Engineer: The target is the small subunit of exodeoxyribonuclease 7 from Burkholderiales. Here are the two sequences.
Target: MPAKRSAEKKSSSPSDEPASYEAAQAELQALAQAMESGQLPLSEMLDGYRRASVLLRYCHAQLDAVEQQILQLDGGDLKPWAAE
Starting minibinder: LRRLRRAHRRYGIDFNVRAARAIVAAALREGVDERGLRRLKREIKRQLREVGVGGELGDAVAEAVEMVFREPDRPDEVLERRLARGWRAYVENQ

Co-folded model of the target and the binder:
């Protein structure tokens, strides 16, 4: 049986992985605003922080990959190969 | 470039400073005391371990929370220094 119209197209699994670094940043900003609003009980604050930690890890990995590419292009000429 | 590295480090540290302050504010509103602080720190470290960012970063976050709990006016720079060490250790271990 094919899935009905219940399938989401764009944000079907935002909790799994953000669509991009910019999407993760936007979600992080929303979480920060919610946490700083003073309106969340502590339990929800911790839930939000758990999600934020996942997003920060994702952003770190994305930036690390980009920085590695930039460092390789910048020294694309690469600093002397240190294979040894 | 170096702009990307500075932005990356600064964003993560700044976020964790803000988060630590927000968590403490919520804890104080709910009347968390010394026993509650210990449980909060343990829970933070446990949650961070579960999502793969425990260890030294988790310890740094828990310490930042305690620092703000005990002295809410503590300067951001003190928190930033502590968090920067945890963050650096995390990055180096990945």
């Amino acid at each position: 049986m094919p899935a009905k119209r219940s399938a989401e197209k764009k944000s079907s699994s935002p909790s799994d992985e953000p669509a991009s670094y910019e999407a993760a940043q936007a979600e992080l900003q929303a979480l920060a605003q919610a946490m700083e609003s003073g309106q969340l009980p502590l339990s929800e604050m911790l839930d939000g922080y758990r999600r934020a930690s996942v997003l920060l890890r994702y952003c770190h990995a994305q930036l690390d990959a980009v920085e590695q590419q930039i460092l390789q292009l910048d020294g694309g000429d690469l600093k002397p190969w240190a294979a040894e | 470039l170096r702009r990307l590295r500075r932005a990356h480090r600064r964003y993560g540290i700044d976020f964790n400073v803000r988060a630590a302050r927000a968590i403490v504010a919520a804890a104080l509103r709910e009347g968390v005391d010394e026993r509650g602080l210990r449980r909060l720190k343990r829970e933070i470290k446990r949650q961070l371990r579960e999502v793969g960012v425990g260890g030294e970063l988790g310890d740094a976050v828990a310490e930042a929370v305690e620092m703000v709990f005990r002295e809410p006016d503590r300067p951001d720079e003190v928190l930033e220094r502590r968090l920067a060490r945890g963050w650096r250790a995390y990055v180096e271990n990945q």
Structures and outcomes alike in what follows are computed, and none has been measured at the bench.

Engineer: With the starting design as the parent, the first step is p.Ala22Ile + p.Leu40Tyr + p.Ile44Phe. What do the old residues do?

Analyst: Binder Ala22, on helix 1, rests against target Met35 and Met45. Leu40 and Ile44 are on helix 2. Leu40 meets target Leu42 and Leu46, while Ile44 only grazes Leu46. The outcome is a predicted loss, and the parent stays. Ile22 adds target Glu36 to its contacts, Tyr40 keeps both leucines, and Phe44 reaches Leu46 and Tyr49. Elsewhere, binder Phe15 gives up Leu28 and Ile23 gives up Met45. The larger side chains may disturb their neighbors, but the step can't say which one matters.

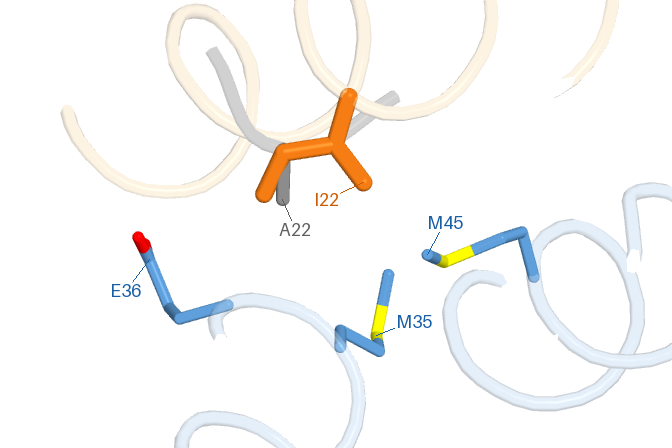
Close-up of p.Ala22Ile, with the old side chain gray, the new one orange, and target Met35, Glu36 and Met45 blue. Dashes in these pictures mark polar contacts in a single prediction; a bond that most other predictions lack is treated as absent in the text.

Engineer: Next, on the same parent, is p.Ala26Asp + p.Ile44Val + p.Glu50Tyr.

Analyst: Binder Ala26, on helix 1, touches target Leu42. Ile44 has its slight contact with Leu46, and Glu50, on helix 2, forms a salt bridge with target Arg50. Predicted affinity is far lower, so the parent is unchanged. The model gives no trustworthy placement for this variant, so there are no new contacts to read. One likely factor is that Tyr50 has no negative charge to offer target Arg50, though the three substitutions can't be separated.

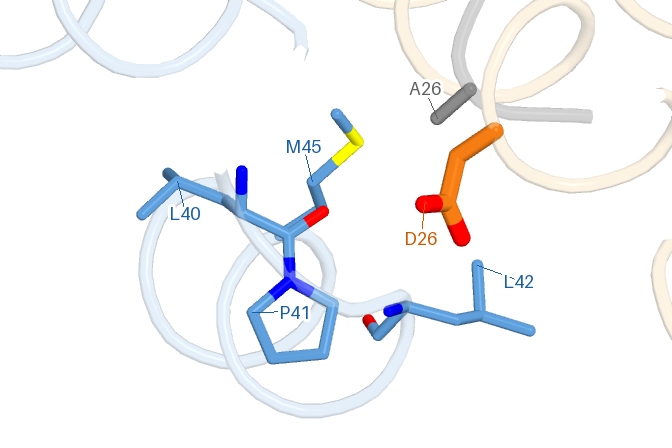
Close-up of p.Ala26Asp with target Leu40, Pro41, Leu42 and Met45.

Engineer: What about p.Glu34Arg + p.Gln47Arg + p.Val61Arg?

Analyst: Binder Glu34, on helix 2, has no lasting contact with the target. Gln47, also on helix 2, lightly meets target Leu46 and Arg50, and Val61, on helix 3, sits against Tyr49. These substitutions are expected to hurt badly, and the parent holds. Again the complex isn't placed reliably. Arg47 would bring positive charge toward target Arg50, which plausibly contributes, but the blame can't be assigned.

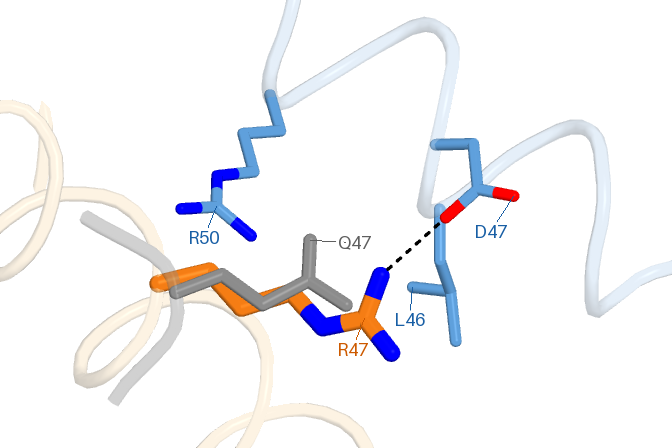
Close-up of p.Gln47Arg with target Leu46, Asp47 and Arg50.

Engineer: The next step is p.Arg29Lys + p.Leu48Tyr. What is there to lose?

Analyst: Binder Arg29, near the end of helix 1, lies against target Gly38, and its side chain hydrogen-bonds to the backbone of Leu40. Leu48, on helix 2, covers target Tyr49. The result is a large predicted loss, and the parent remains. Tyr48 actually gains a hydrogen bond to Tyr49 and a contact with Ser53, whereas Lys29 keeps only a faint touch on Gly38. The lost hydrogen bond may weigh more than the added ones, but the pair leaves that open.

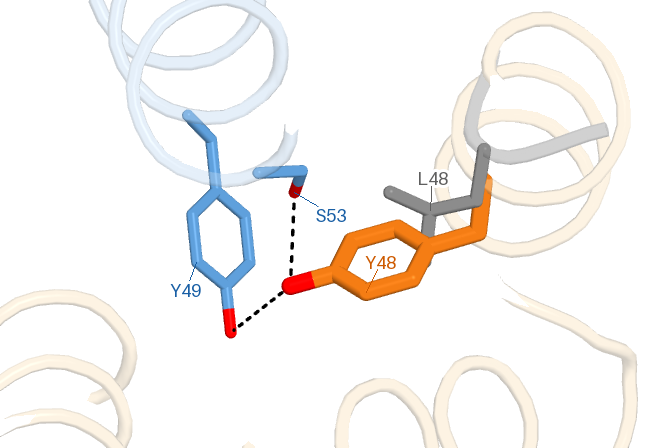
Close-up of p.Leu48Tyr with target Tyr49 and Ser53.

Engineer: Now p.His8Arg + p.Phe15Leu + p.Gln47Trp.

Analyst: On helix 1, binder His8 meets target His60 and Leu63, and Phe15 fills a patch formed by Leu28, Ala32, Tyr49, Ala52 and Leu56. Gln47 is the light contact described earlier. Predicted affinity is lower, and the parent stays. Arg8 gains salt bridges with target Asp64 and Glu67, and Trp47 sits firmly on Leu46 and Arg50. Leu15, however, reaches only Leu28 and Leu56. A smaller side chain there probably leaves the patch underfilled, which could outweigh the new charge pairs.

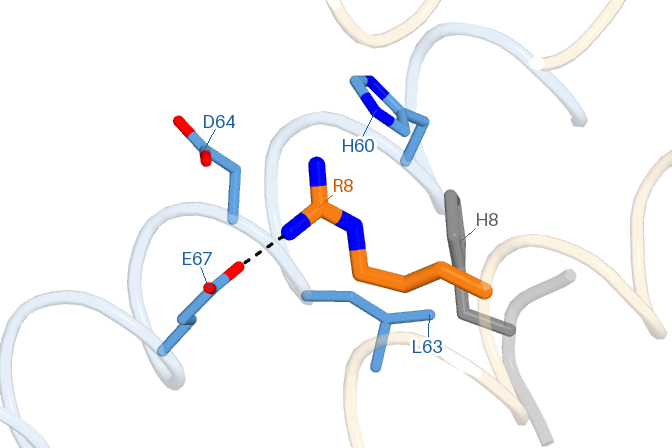
Close-up of p.His8Arg with target His60, Leu63, Asp64 and Glu67.

Engineer: How does p.Arg18Ser + p.Glu30Asn fare?

Analyst: Both residues are on helix 1 of the binder. Arg18 forms a salt bridge with target Glu36, and the side chain of Glu30 hydrogen-bonds to the backbone of Leu42 while also touching that residue. The pair brings a large predicted loss, so the parent is kept. No dependable pose comes out. Serine carries no charge to pair with Glu36, a likely part of the problem, though Asn30 may share in it.

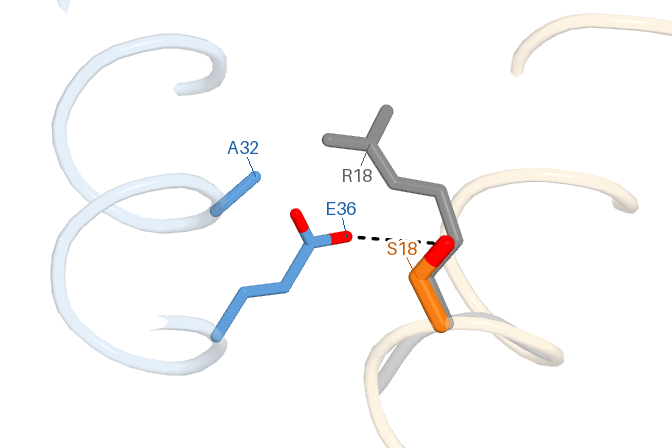
Close-up of p.Arg18Ser with target Ala32 and Glu36.

Engineer: Then p.Tyr11Ala + p.Arg29Glu + p.Gly52Asn.

Analyst: Binder Tyr11, on helix 1, lies on target Leu28 and Leu56. Arg29 holds the Leu40 backbone and touches Gly38, and Gly52, in a loop, just reaches Arg57. This is a predicted loss, and the parent doesn't change. Ala11 and Glu29 both end up without lasting target contact, while Asn52 does no more than the glycine did. Losing the bulk of the tyrosine probably matters, but so may losing the arginine.

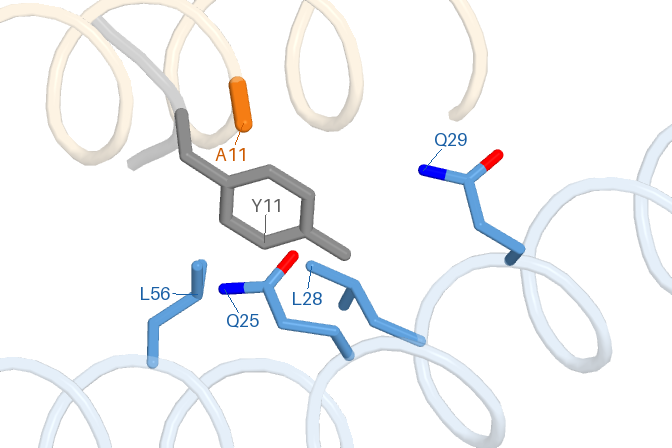
Close-up of p.Tyr11Ala with target Gln25, Leu28, Gln29 and Leu56.

Engineer: The next step is p.Val53Leu + p.Glu71Arg + p.Tyr90Trp.

Analyst: Binder Val53, in a loop, touches target Arg57. Glu71, in another loop, meets nothing steadily, and Tyr90, on helix 4, has slight contact with Arg57 and His60. The trio is expected to help, and all three substitutions carry forward in a new parent. Leu53 now reaches Ser53 as well as Arg57, and Trp90 settles on His60. Arg71 still has no target contact. The larger nonpolar surface at 53 and 90 is a reasonable explanation, though their shares are unknown.

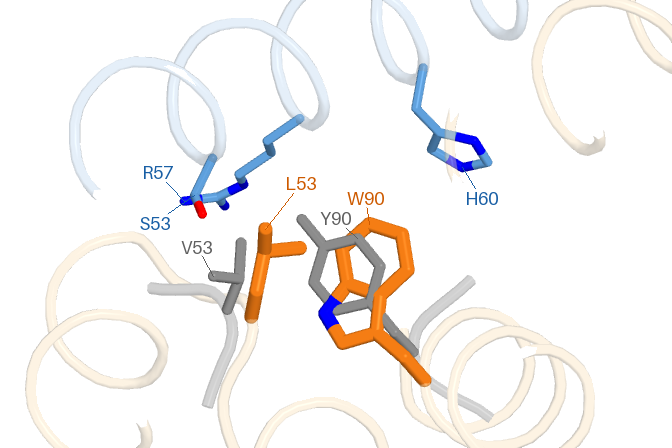
Close-up of p.Val53Leu and p.Tyr90Trp with target Ser53, Arg57 and His60.

Engineer: On that new parent, what does p.Ala19Ile do by itself?

Analyst: Binder Ala19, mid-helix 1, lies against target Tyr49. The single substitution gives a large predicted loss, and the parent stands. Ile19 touches more of the target, adding Ala32 and Met35 to Tyr49. Meanwhile binder Ala22 loses Met45 and Ile23 loses Tyr49. The extra size probably crowds a close fit, so more contact at one position doesn't mean a better interface.

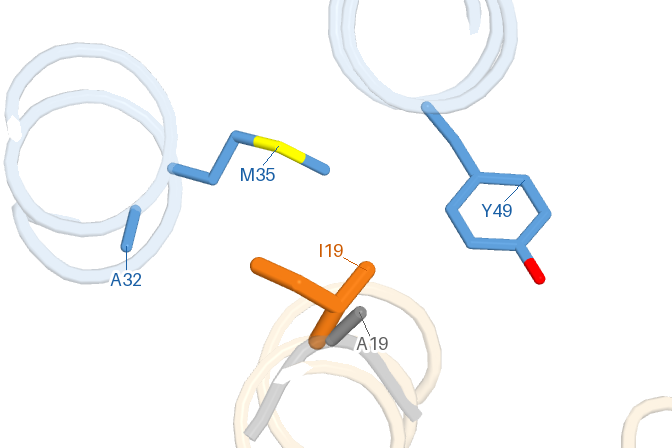
Close-up of p.Ala19Ile with target Ala32, Met35 and Tyr49.

Engineer: Position 29 comes up again, in p.Arg29Lys + p.Leu48Pro.

Analyst: As before, binder Arg29 bonds to the Leu40 backbone and touches Gly38, and Leu48 covers Tyr49. Predicted affinity is lower, and the parent is retained. Lys29 now hydrogen-bonds to the backbone of Gly38 instead, and Pro48 still meets Tyr49. Binder Asn16 loses its hydrogen bond to Tyr49. Proline tends to disrupt helices, a possible cause here, but lysine can't be cleared.

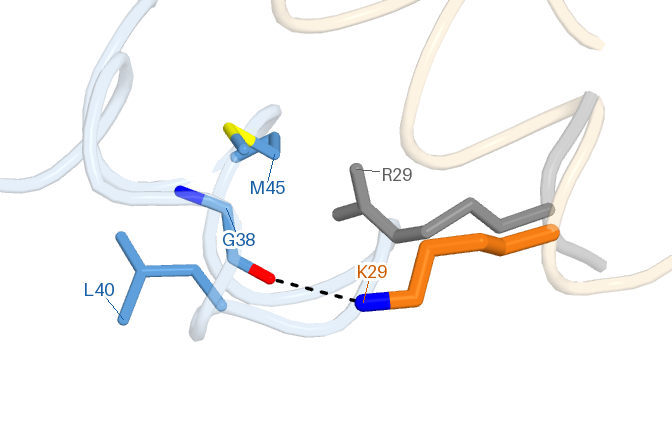
Close-up of p.Arg29Lys with target Gly38, Leu40 and Met45.

Engineer: And p.Trp90Asp, on its own?

Analyst: Binder Trp90 sits on target His60. Replacing it is a predicted loss, so the tryptophan stays in the parent. Asp90 makes no lasting contact with the target. The likely reason is simple: a small, charged side chain can't replace the broad aromatic surface. Because nothing else changes, this step supports a real role for Trp90 in the model.

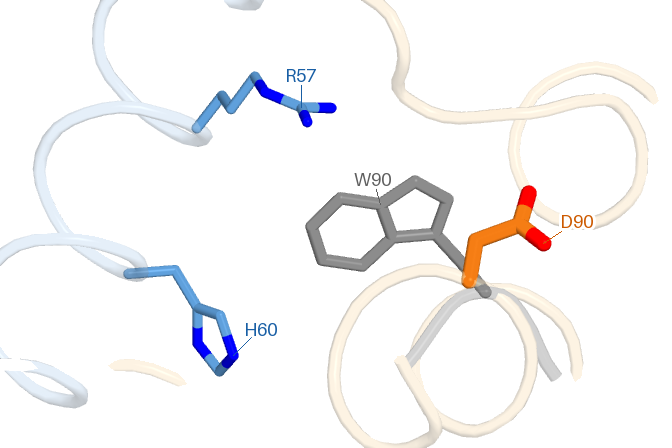
Close-up of p.Trp90Asp with target Arg57 and His60.

Engineer: Position 26 returns, this time alone, as p.Ala26Glu.

Analyst: Binder Ala26 touches target Leu42. The substitution is expected to hurt, and the parent is unchanged. Glu26 reaches Pro41, Leu42 and Met45, yet binder Arg29 loses both its contact with Gly38 and its hydrogen bond to the Leu40 backbone. Putting a charge among nonpolar target residues is probably unfavorable, even with more contacts.

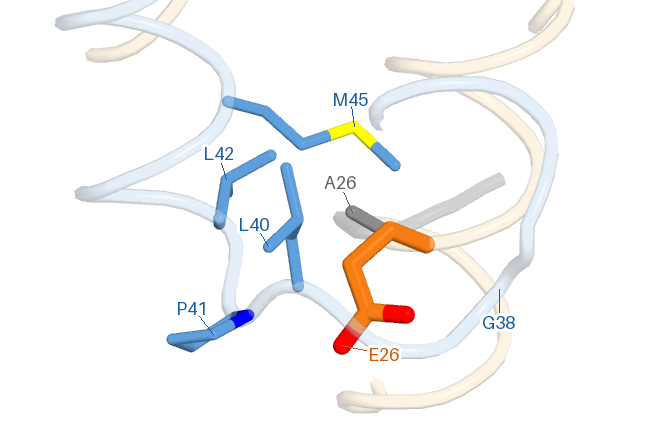
Close-up of p.Ala26Glu with target Gly38, Leu40, Pro41, Leu42 and Met45.

Engineer: What if the aromatic at 15 becomes charged, with p.Phe15Lys?

Analyst: In this parent, binder Phe15 covers target Leu28, Ala32, Tyr49 and Ala52. The outcome is a large predicted loss, and the parent holds. Lys15 has no steady target contact, and binder His8 also loses its hold on Leu56. A positive charge is a poor match for this largely nonpolar patch, which likely explains much of the drop.

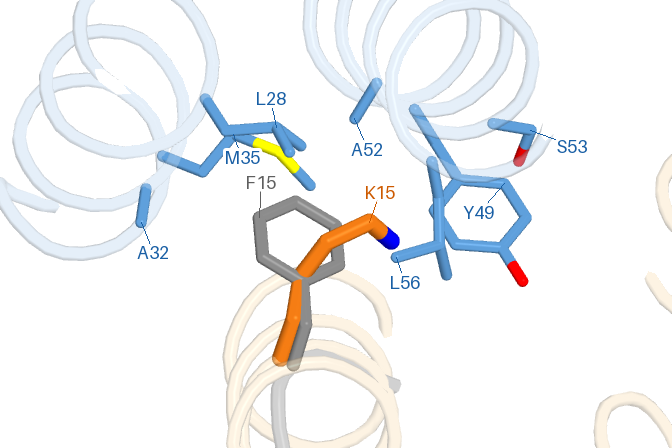
Close-up of p.Phe15Lys with target Leu28, Ala32, Met35, Tyr49, Ala52, Ser53 and Leu56.

Engineer: Next is p.Leu4Ser + p.Ala22Glu.

Analyst: Binder Leu4, in the N-terminal loop, touches target Leu63, and Ala22 lies on Met35 and Met45. The pair is a predicted gain, and both substitutions enter the new parent. Ser4 keeps only a trace of contact with Leu63. Glu22 keeps both methionines and adds Glu36, a residue of like charge. The contacts don't explain the gain, and neither substitution can claim it.

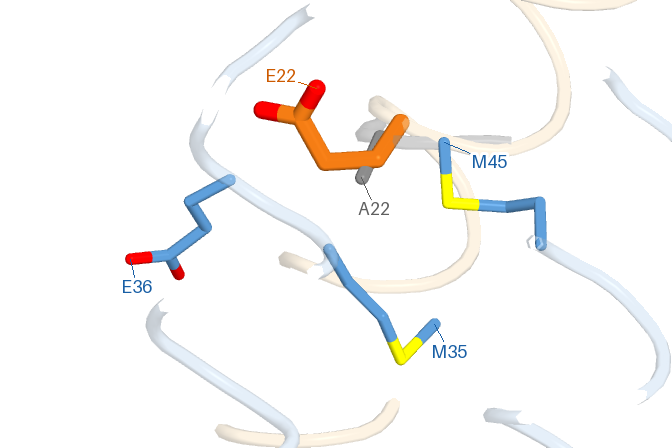
Close-up of p.Ala22Glu with target Met35, Glu36 and Met45.

Engineer: From this parent, consider p.Glu22Tyr + p.Glu30Ile.

Analyst: Binder Glu22 touches Met35, Glu36 and Met45, and Glu30 both touches Leu42 and hydrogen-bonds to its backbone. Predicted affinity falls far below the parent's, so neither substitution is kept. Tyr22 meets the same three target residues. Ile30 still meets Leu42 but loses the hydrogen bond, as a nonpolar side chain must. That loss is a plausible contributor, not an isolated cause.

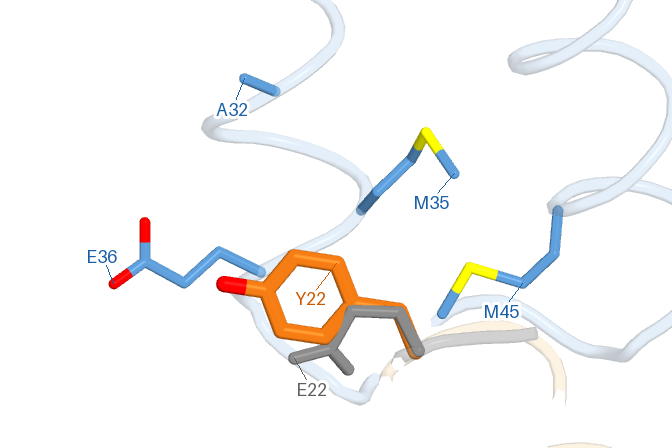
Close-up of p.Glu22Tyr with target Ala32, Met35, Glu36 and Met45.

Engineer: A small one now, p.Gly12Ala alone.

Analyst: Binder Gly12, on helix 1, only brushes target Leu56. The substitution is expected to help, and it joins the parent. Ala12 has the same slight contact. The visible changes are elsewhere: binder Arg3 now touches Tyr21 and forms a salt bridge with Glu22, while Leu1 loses Val66 and Glu67. The local contacts don't account for the gain.

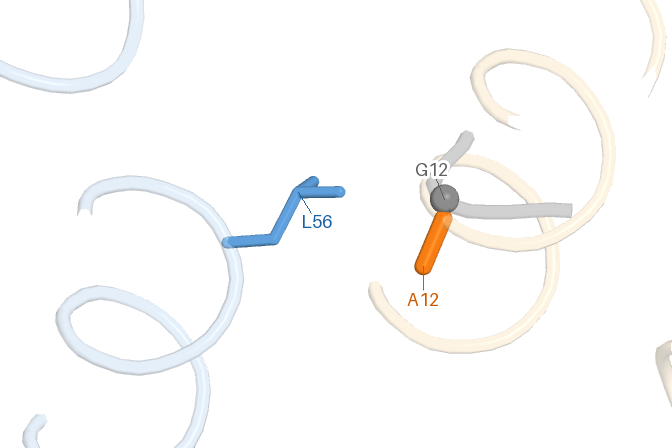
Close-up of p.Gly12Ala with target Leu56.

Engineer: How about p.His8Leu + p.Tyr11Phe?

Analyst: Binder His8 now touches target Leu56, Cys59, His60 and Leu63, and its side chain hydrogen-bonds to the Leu56 backbone. Tyr11 lies on Leu28 and Leu56. The pair gives a predicted loss, and the parent stays. Leu8 loses Leu56 along with the hydrogen bond, while Phe11 keeps both leucines and adds Gln29. Binder Arg3 also loses its salt bridge. Removing polar groups probably costs something here, but the two positions aren't separated.

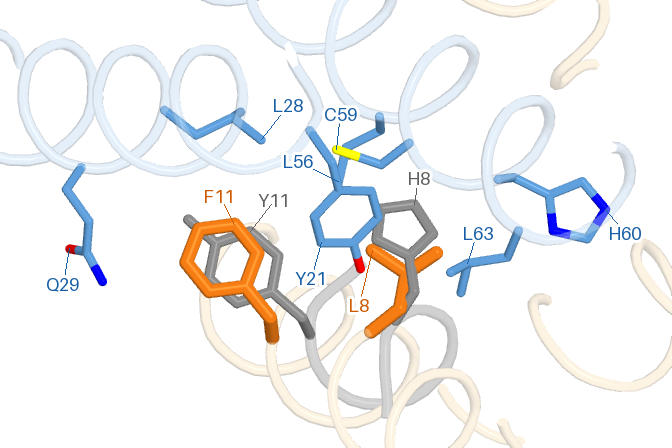
Close-up of p.His8Leu and p.Tyr11Phe with target Tyr21, Leu28, Gln29, Leu56, Cys59, His60 and Leu63.

Engineer: Then p.Ala12Lys + p.Glu50Gln + p.Val91Ile.

Analyst: Binder Ala12 brushes Leu56, Glu50 pairs with target Arg50, and Val91, on helix 4, touches His60. A large predicted loss follows, and the parent is kept. The binder shifts on the target: Lys12 lands against Trp81, while Gln50 and Ile91 have no lasting contact. Glutamine has no charge for a salt bridge with Arg50, a likely contributor, although the shift blurs any finer account.

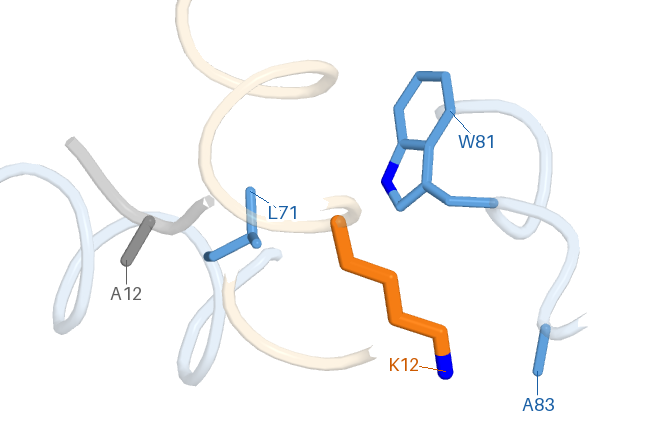
Close-up of p.Ala12Lys, with the old binder laid onto the new pose, and target Leu71, Trp81 and Ala83.

Engineer: And p.Arg2Met + p.Ser4Asn + p.Glu30Gln?

Analyst: Binder Arg2 and Ser4, in the N-terminal loop, only skim target Tyr21 and Leu63. Glu30 has its hydrogen bond to the Leu42 backbone. Predicted affinity is essentially level with the parent's, so the parent stays. Met2 hydrogen-bonds to Tyr21 through its own backbone, Asn4 is as marginal as serine, and Gln30 keeps both the contact and the hydrogen bond. Glutamine is also polar and similar in size, which fits the lack of change.

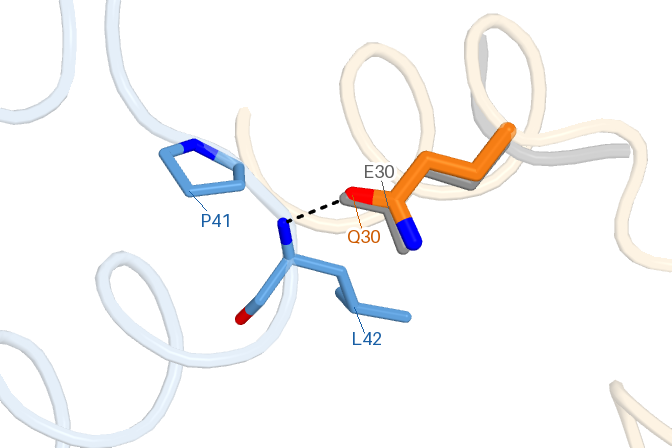
Close-up of p.Glu30Gln with target Pro41 and Leu42.

Engineer: Which design is the overall best?

Analyst: It is the parent set by p.Gly12Ala, which also carries p.Leu4Ser, p.Ala22Glu, p.Val53Leu, p.Glu71Arg and p.Tyr90Trp. Against the starting design, it shows a large predicted gain, with a confidently modelled interface.
Final design: LRRSRRAHRRYAIDFNVRAAREIVAAALREGVDERGLRRLKREIKRQLREVGLGGELGDAVAEAVEMVFRRPDRPDEVLERRLARGWRAWVENQ

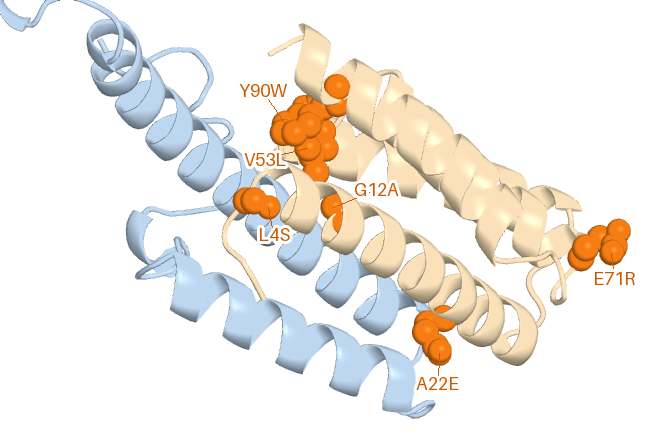
The whole final complex, with the target pale blue, the binder pale orange, and the side chains that differ from the start shown as orange spheres.

Engineer: What does this target want from a binder?

Analyst: The predictions favor a binder whose first helix carries most of the interface. At 15 they favor a large aromatic over target Leu28, Ala32 and Ala52: lysine alone costs a lot, and leucine appears in a losing trio. At 19, against Tyr49, alanine is favored over the bulkier isoleucine. At 26, near Leu42, a small uncharged residue is the better choice, since glutamate alone hurts and aspartate falls within a losing trio.

Engineer: And the polar positions?

Analyst: Position 30 seems to need a side chain that can hydrogen-bond to the Leu42 backbone. Glutamate does so, and glutamine holds level in a mixed step, while asparagine and isoleucine appear only in losing pairs. Arginine at 29, bonding to the Leu40 backbone, looks worth keeping, as do Arg18 facing Glu36 and Glu50 facing Arg50. Their replacements all lose, but always in company, so that advice is less certain. The same caution applies to His8, Tyr11 and Leu48.

Engineer: What about the outer edge, and the unexplained gains?

Analyst: On helix 4, an aromatic at 90 is favored against His60, and aspartate there is best avoided. Leu53 beside Ser53 and Arg57 is promising but untested alone. Alanine at 12 is favored over glycine for reasons the contacts don't show, and lysine there appears in a badly losing trio. Glu22 remains a puzzle: it arrives with Ser4 in a gain, despite sitting near target Glu36. Above all, the predictions warn against judging a substitution by added contacts, because Ile19 and Glu26 both touch more of the target and still lose.